User: The target is a DUF2188 domain-containing protein from Actinomycetes.

Target sequence: MPGRPDPAGTSEGPAGGAAADAPWTWRYETADGHVTGHSETFDSQSDAETWLGTEFEDLLEHGVDKVTLLEGERVAYGMSLHES

Starting nanobody, numbered sequentially like the target: QVQLVESGGGLVQAGGSLRLSCAASGYTSSINNIGWYRQAPGKERELVAGINSRSGNTYYADSVKGRFTISRDNAKNTVYLQMNSLKPEDTAVYYCAALVFTYPIKRYWGQGTQVTVSS

Folding the sequences together gives this model.
Amino acid sequence: MPGRPDPAGTSEGPAGGAAADAPWTWRYETADGHVTGHSETFDSQSDAETWLGTEFEDLLEHGVDKVTLLEGERVAYGMSLHES
Amino acid sequence: QVQLVESGGGLVQAGGSLRLSCAASGYTSSINNIGWYRQAPGKERELVAGINSRSGNTYYADSVKGRFTISRDNAKNTVYLQMNSLKPEDTAVYYCAALVFTYPIKRYWGQGTQVTVSS
Repeated sequence: MPGRPDPAGTSEGPAGGAAADAPWTWRYETADGHVTGHSETFDSQSDAETWLGTEFEDLLEHGVDKVTLLEGERVAYGMSLHES
Repeated sequence: QVQLVESGGGLVQAGGSLRLSCAASGYTSSINNIGWYRQAPGKERELVAGINSRSGNTYYADSVKGRFTISRDNAKNTVYLQMNSLKPEDTAVYYCAALVFTYPIKRYWGQGTQVTVSS
């Protein structure tokens, strides 16, 4: 009886929505909600997060207070760069 | 919470080598990035090298590329910094740091280990 979730390898390759194949970017934001820029694009969430680990202090020095991780237009999450 | 303990610092002549260790404990599965910073007297703390915990990707400050190598032993929750071809300008307190994305960002620090490179 088929009824279990598909394993990896089914549904591969449909012409996808922006979320399926879209590049990963960071959106830069001030504390009051102004968008001030975006990072370069990344091929994966892991690459984007690795990059942020090296760059967040420089972003803070240049007035970025918060970042939002995007896959294309989809918001994955946001976070303050000010340490807790 | 994450705790970090550095070891391996000391006095070495220029051109020499040292290996630093950073043992991580606590909620180590939450670590996104772990690596090394250094701070010389009167200067700002600067990134030296790091590893992304999920991908294993490494990164280095330009001033240490080709001379320093970061690596990890996941079984021991330990990160190493092999420092070769040391120069007097490498003299600093070296800090292990772990970065956790907890909304907001959180960085945990070790207590530091002194590296002194004599000419």

All structures and binding effects here come from evaluating computer-modelled interfaces, not from measurements.

What does the binder mutation Arg107→Gln do?

Expert: Arg107, in CDR3, rests against the target's Phe56 and forms salt bridges with Glu57 and Glu83. The mutant is predicted to bind far more weakly. It has no reliable pose, but neutral glutamine cannot form salt bridges, which probably matters beside these glutamates.

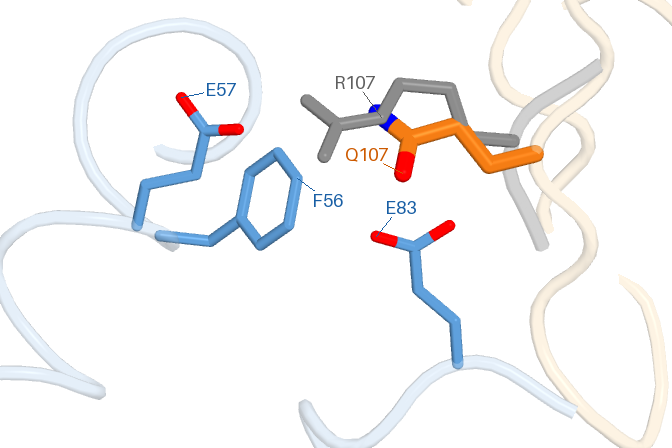
Arg107→Gln overlaid on the earlier pose near target Phe56, Glu57 and Glu83, with the old side chain gray, the new one orange and target residues blue. The close-ups each come from a single predicted structure, whose polar contacts are dashed; the text counts only contacts that most of the models share.

User: And Arg107→Tyr?

Expert: This replaces the same salt-bridging arginine, and it is predicted to destabilize the complex, again leaving the pose uncertain. A ring might still lean on target Phe56, but both replacements lack the positive charge this site seems to favor.

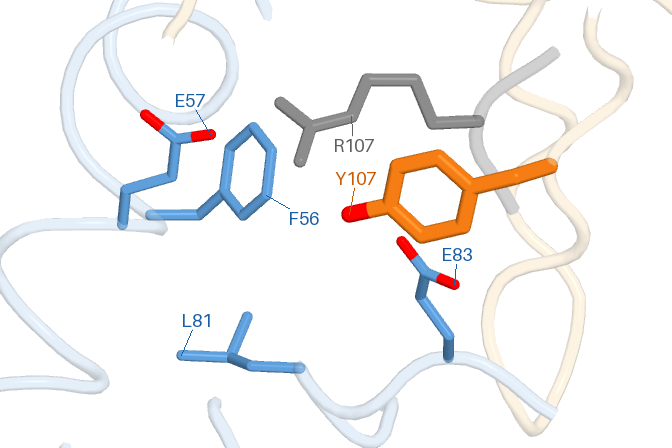
Arg107→Tyr with target Phe56, Glu57, Leu81 and Glu83.

User: What about Ile105→Pro?

Expert: Ile105, in CDR3, nestles against target Phe56, Met79, Leu81 and Glu83, while its backbone hydrogen-bonds to those of Ser80 and Ser84. With proline, the nanobody is predicted to bind more weakly, and no dependable pose emerges. Proline is smaller and has no backbone NH, so both packing and backbone pairing may suffer.

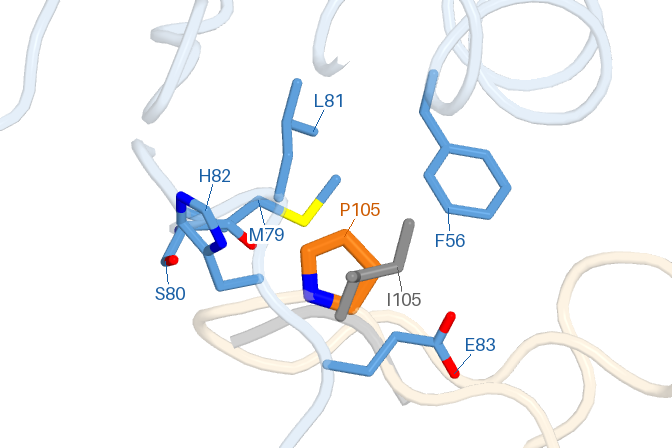
Ile105→Pro overlaid on the earlier pose, with target Phe56 and Met79 through Glu83.

User: How does Tyr59→Met fare?

Expert: Tyr59, in CDR2, lies against Thr50 and Thr54 on the target's helix. Predicted binding is about the same, so the starting design remains the current lead. Methionine touches both threonines, suggesting that a ring is unnecessary here.

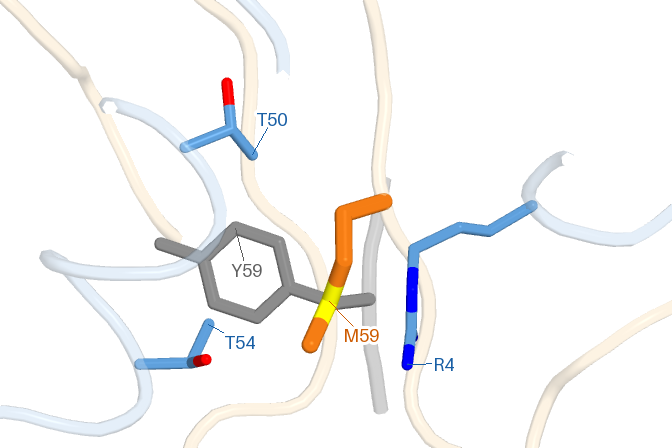
Tyr59→Met with target Arg4, Thr50 and Thr54.

User: What happens with Ile105→Val?

Expert: This shortens the side chain that meets target Phe56, Met79 and Leu81. The mutation is predicted to destabilize the complex, and its pose is unresolved. Valine keeps the backbone NH, so the likely problem is that it underfills this hydrophobic patch.

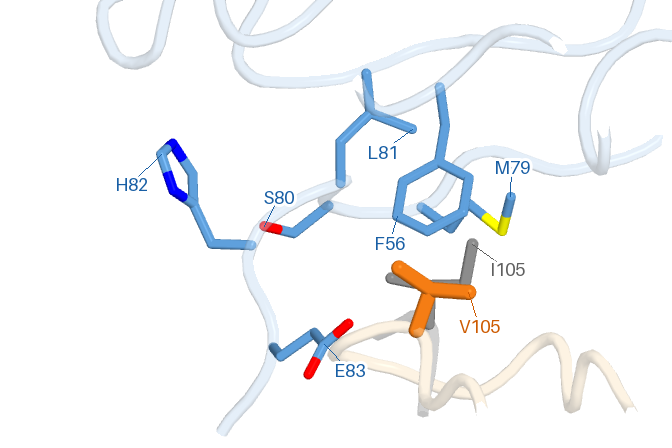
Ile105→Val with target Phe56 and Met79 through Glu83.

User: And Asn32→Tyr, in CDR1?

Expert: Asn32 only grazes target Glu49. The mutant is predicted to bind more weakly and cannot be placed with confidence. The ring may crowd the helix, though so faint an original contact explains little.

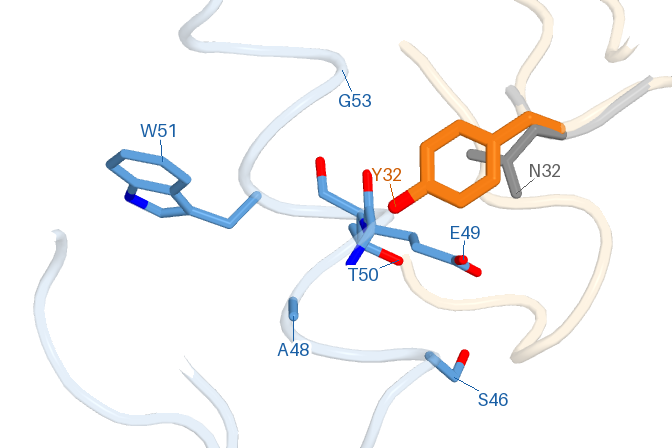
Asn32→Tyr overlaid on the earlier pose, near target Ser46, Glu49, Thr50 and Trp51.

User: What does Arg54→Tyr do?

Expert: Arg54, in CDR2, makes a salt bridge with Glu49 on the target's helix. Tyrosine is predicted to destabilize the complex severely. There is no trustworthy pose to inspect, but losing the charge pair is the likely cause.

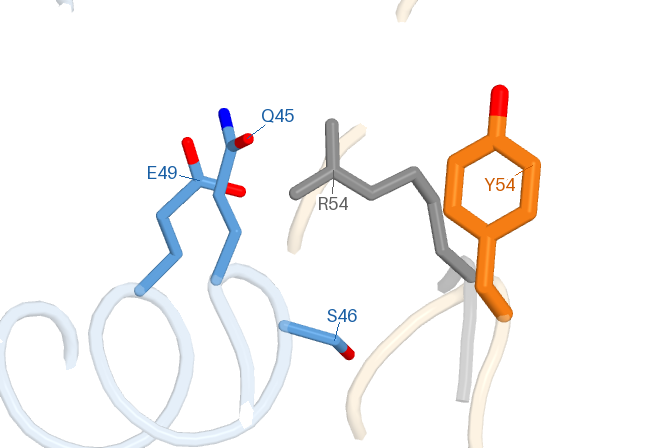
Arg54→Tyr overlaid on the earlier pose, with target Gln45, Ser46 and Glu49.

User: How about Asn52→Pro?

Expert: Asn52, also in CDR2, hydrogen-bonds to target Ser46 and Thr50 and sits against the latter. This mutant is predicted to bind more weakly, with an uncertain pose. Proline's side chain cannot make those bonds, and it may also distort the loop.

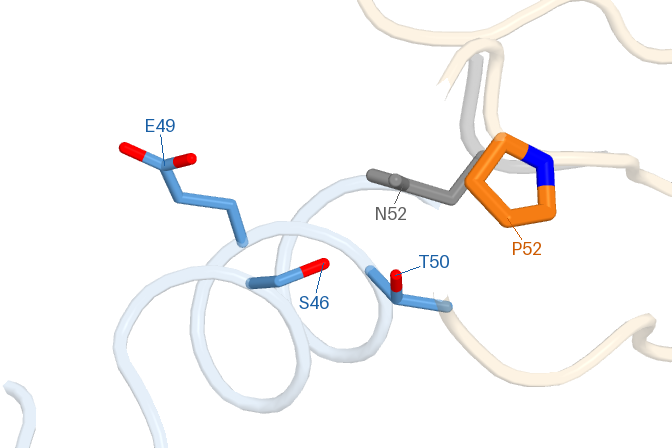
Asn52→Pro overlaid on the earlier pose, with target Ser46, Glu49 and Thr50.

User: And Ser55→Thr?

Expert: Ser55, in CDR2, hydrogen-bonds to target Ser46. The swap is predicted to destabilize the complex and yields no convincing pose. Threonine keeps a hydroxyl, so the contacts offer no clear explanation.

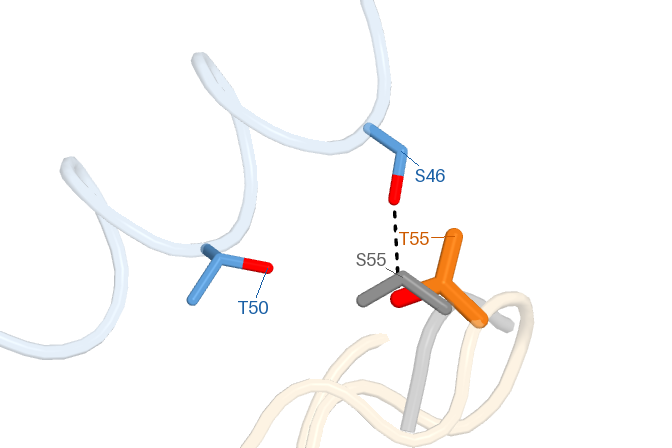
Ser55→Thr with target Ser46 and Thr50.

User: What about Pro104→Asn?

Expert: Pro104, in CDR3, rests on target Ser80 and Ser84. The mutant is predicted to bind more tightly and becomes the current lead. Asn104 hydrogen-bonds to Ser80 and the backbone of His82 while still touching Ser84, and binder Tyr103 gains a backbone pairing with Ser80. A polar, less constrained residue seems to suit the end of the target's strand and the loop beyond it.

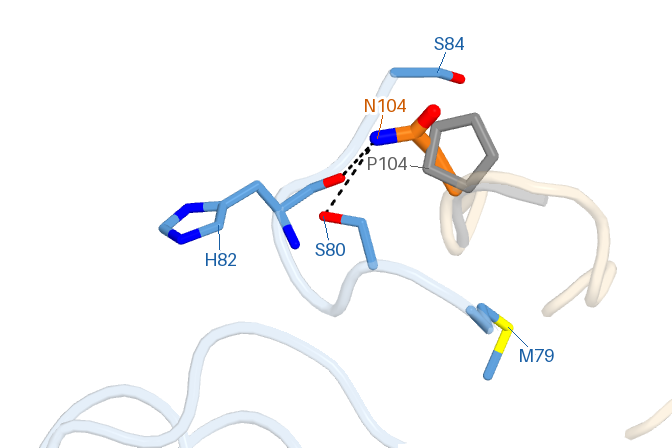
Pro104→Asn with target Met79, Ser80, His82 and Ser84.

User: What does Ser55→Val do on that background?

Expert: In the current lead, Ser55 merely brushes target Ser46 and Thr50. Predicted stability is essentially unchanged, and valine is not kept. It rests against Ser46, while binder Ile105 loses its contact with Glu83 and its backbone bond to Ser84. Since valine is branched like threonine, branching alone seems unlikely to explain the earlier result, although the backgrounds differ.

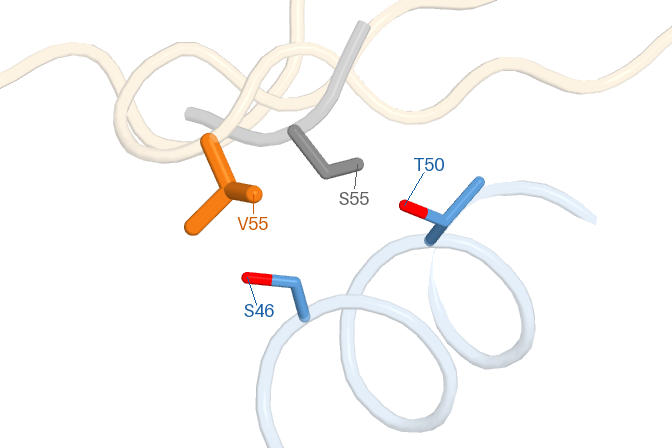
Ser55→Val with target Ser46 and Thr50.

User: And Thr102→Pro?

Expert: Thr102, in CDR3, makes only glancing contact with target Gly78 and Met79. Proline is predicted to destabilize the complex greatly. It and binder Tyr103 now touch Tyr77, Phe101 reaches Gly53, and Asn32 takes over from Asn33 in bonding to the Glu49 backbone. Meanwhile, binder Leu47 loses Thr54 and Asn57 loses its hydrogen bond to Asp47. The rigid ring probably shifts the whole binder into a poorer fit.

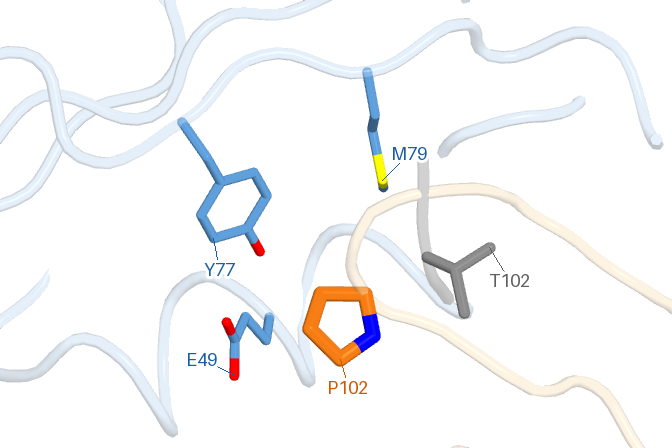
Thr102→Pro with the old binder overlaid on the new pose, near target Glu49, Tyr77 and Met79.

User: How does Lys106→Arg compare?

Expert: Lys106, in CDR3, leans on target Ser84. The mutant is predicted to bind about as tightly, so lysine stays. Arginine hardly reaches Ser84, which suggests that this contact contributes little.

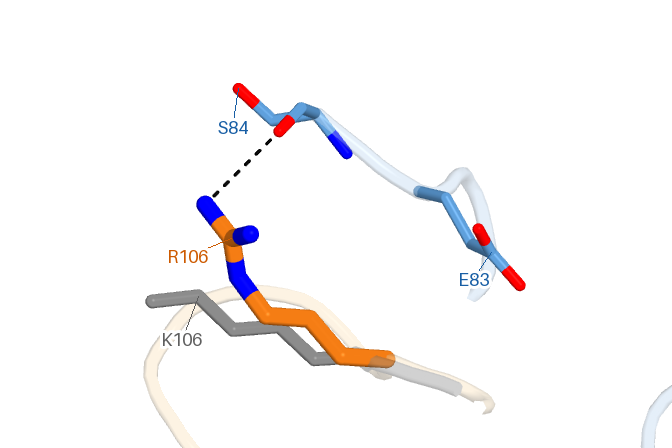
Lys106→Arg with target Glu83 and Ser84.

User: What about Ile105→Pro with Asn104 in place?

Expert: Ile105 still contacts target Phe56, Met79, Leu81 and Glu83 and pairs with the backbones of Ser80 and Ser84. The mutant is predicted to bind much more weakly than the current lead, without a reliable pose. The neighboring asparagine apparently cannot make up for proline's reduced bulk and missing NH.

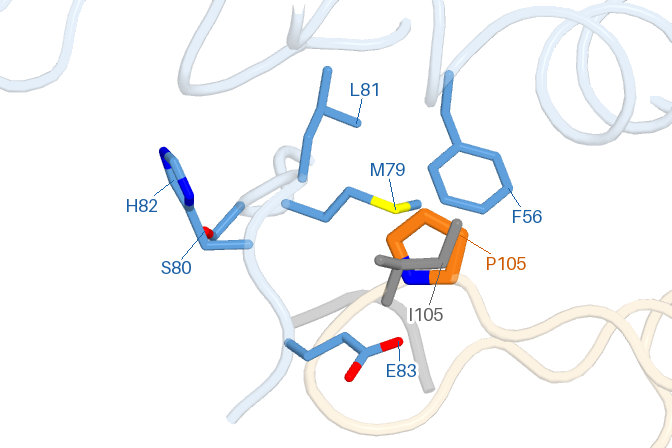
Ile105→Pro with target Phe56 and Met79 through Glu83.

User: And Asn33→Leu?

Expert: Asn33, in CDR1, hydrogen-bonds to the backbone of target Glu49. Leucine is predicted to stabilize the complex and joins Asn104 in the current lead. It settles against Thr50, while binder Asn52 and Ser55 regain hydrogen bonds to Ser46. Nonpolar packing here may seat CDR2 better on the helix, outweighing the lost bond.

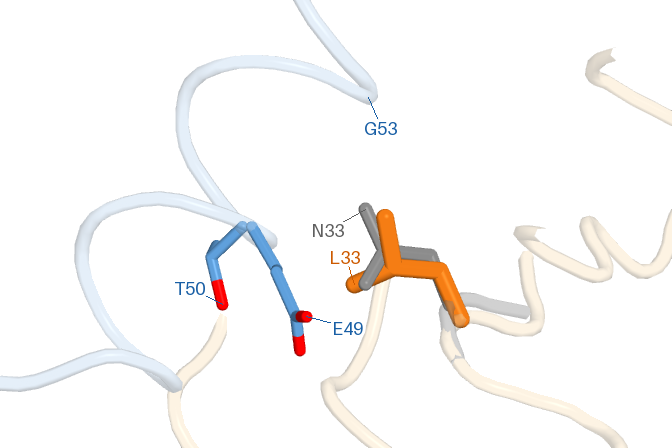
Asn33→Leu with target Glu49, Thr50 and Gly53.

User: What happens with Asn57→Ser?

Expert: Asn57, in CDR2, hydrogen-bonds to target Asp47. Predicted binding stays about level, and asparagine is retained. Serine also bonds to Asp47, although binder Asn52 loses its bond to Ser46. Either small polar side chain seems adequate.

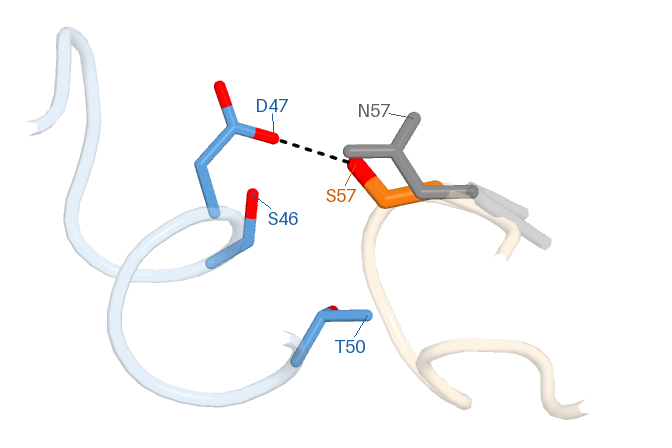
Asn57→Ser with target Ser46, Asp47 and Thr50.

User: How about Phe101→Leu?

Expert: Phe101, in CDR3, fits against Glu49 and Leu52 on the target's helix and Met79 on its strand. This mutant is predicted to bind far more weakly. Leucine keeps Glu49 and Met79 but loses Leu52, so the larger ring is probably needed to fill the space between helix and strand.

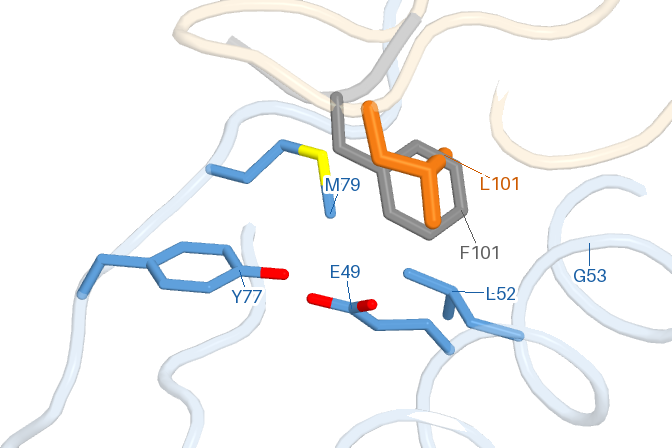
Phe101→Leu with target Glu49, Leu52, Gly53, Tyr77 and Met79.

User: And Thr102→Gly?

Expert: Thr102 only skims target Gly78 and Met79. Glycine is predicted to stabilize the complex, and it enters the current lead. Its own contacts remain just as faint, but the backbone of binder Arg107 gains a hydrogen bond to Glu83. Given proline's opposite effect, flexibility here may help CDR3 settle into place.

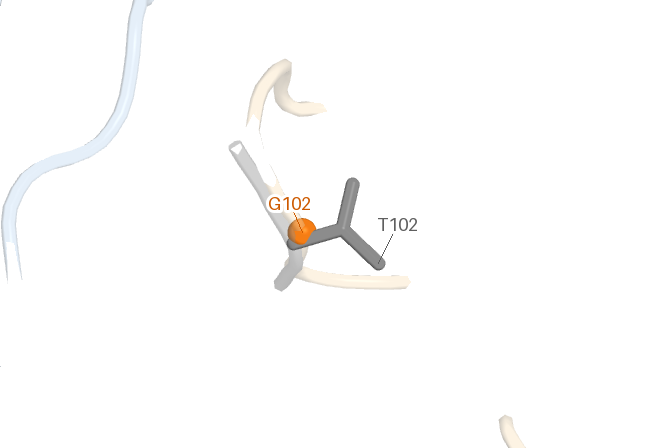
Thr102→Gly, with no target residue close enough to be drawn.

User: Which design is best overall, and what does this target want?

Expert: The best carries Asn33→Leu + Thr102→Gly + Pro104→Asn. It is predicted to bind far more tightly than the starting nanobody, with a confidently modelled interface.

Its sequence: QVQLVESGGGLVQAGGSLRLSCAASGYTSSINLIGWYRQAPGKERELVAGINSRSGNTYYADSVKGRFTISRDNAKNTVYLQMNSLKPEDTAVYYCAALVFGYNIKRYWGQGTQVTVSS

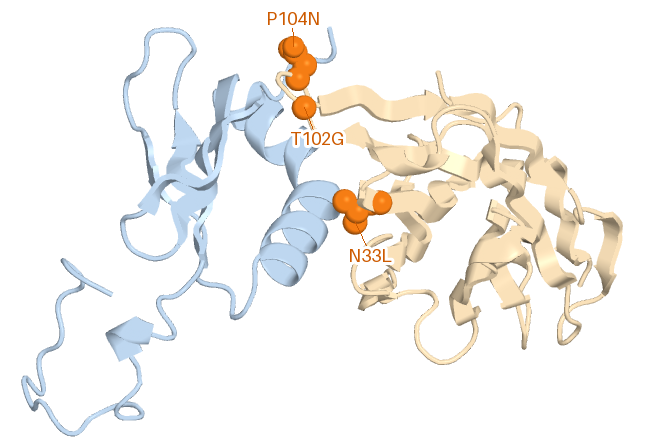
The whole final complex, with the target pale blue, the binder pale orange and side chains that differ from the start as orange spheres.

The predictions favor substantial hydrophobic side chains in CDR3: Phe101 against target Leu52 and Met79, and Ile105 against Phe56, Met79 and Leu81. They also favor positive charges at binder positions 54 and 107, where arginines pair with target Glu49 and Glu57.

Along the target's helix, the preferred pattern is nonpolar Leu33 on Thr50, with Asn52 hydrogen-bonding to Ser46 and Thr50 and a small polar residue at 57 facing Asp47. Near the target's strand, it is flexible Gly102 and polar Asn104, with the backbones of Tyr103 and Ile105 pairing with Ser80. Binder positions 59 and 106 tolerate the replacements tried, while 55 gives mixed results.

In the binder, the predictions argue against shrinking Phe101 or Ile105, removing the charge of Arg54 or Arg107, putting tyrosine at 32, or placing proline at 52, 102, 104 or 105.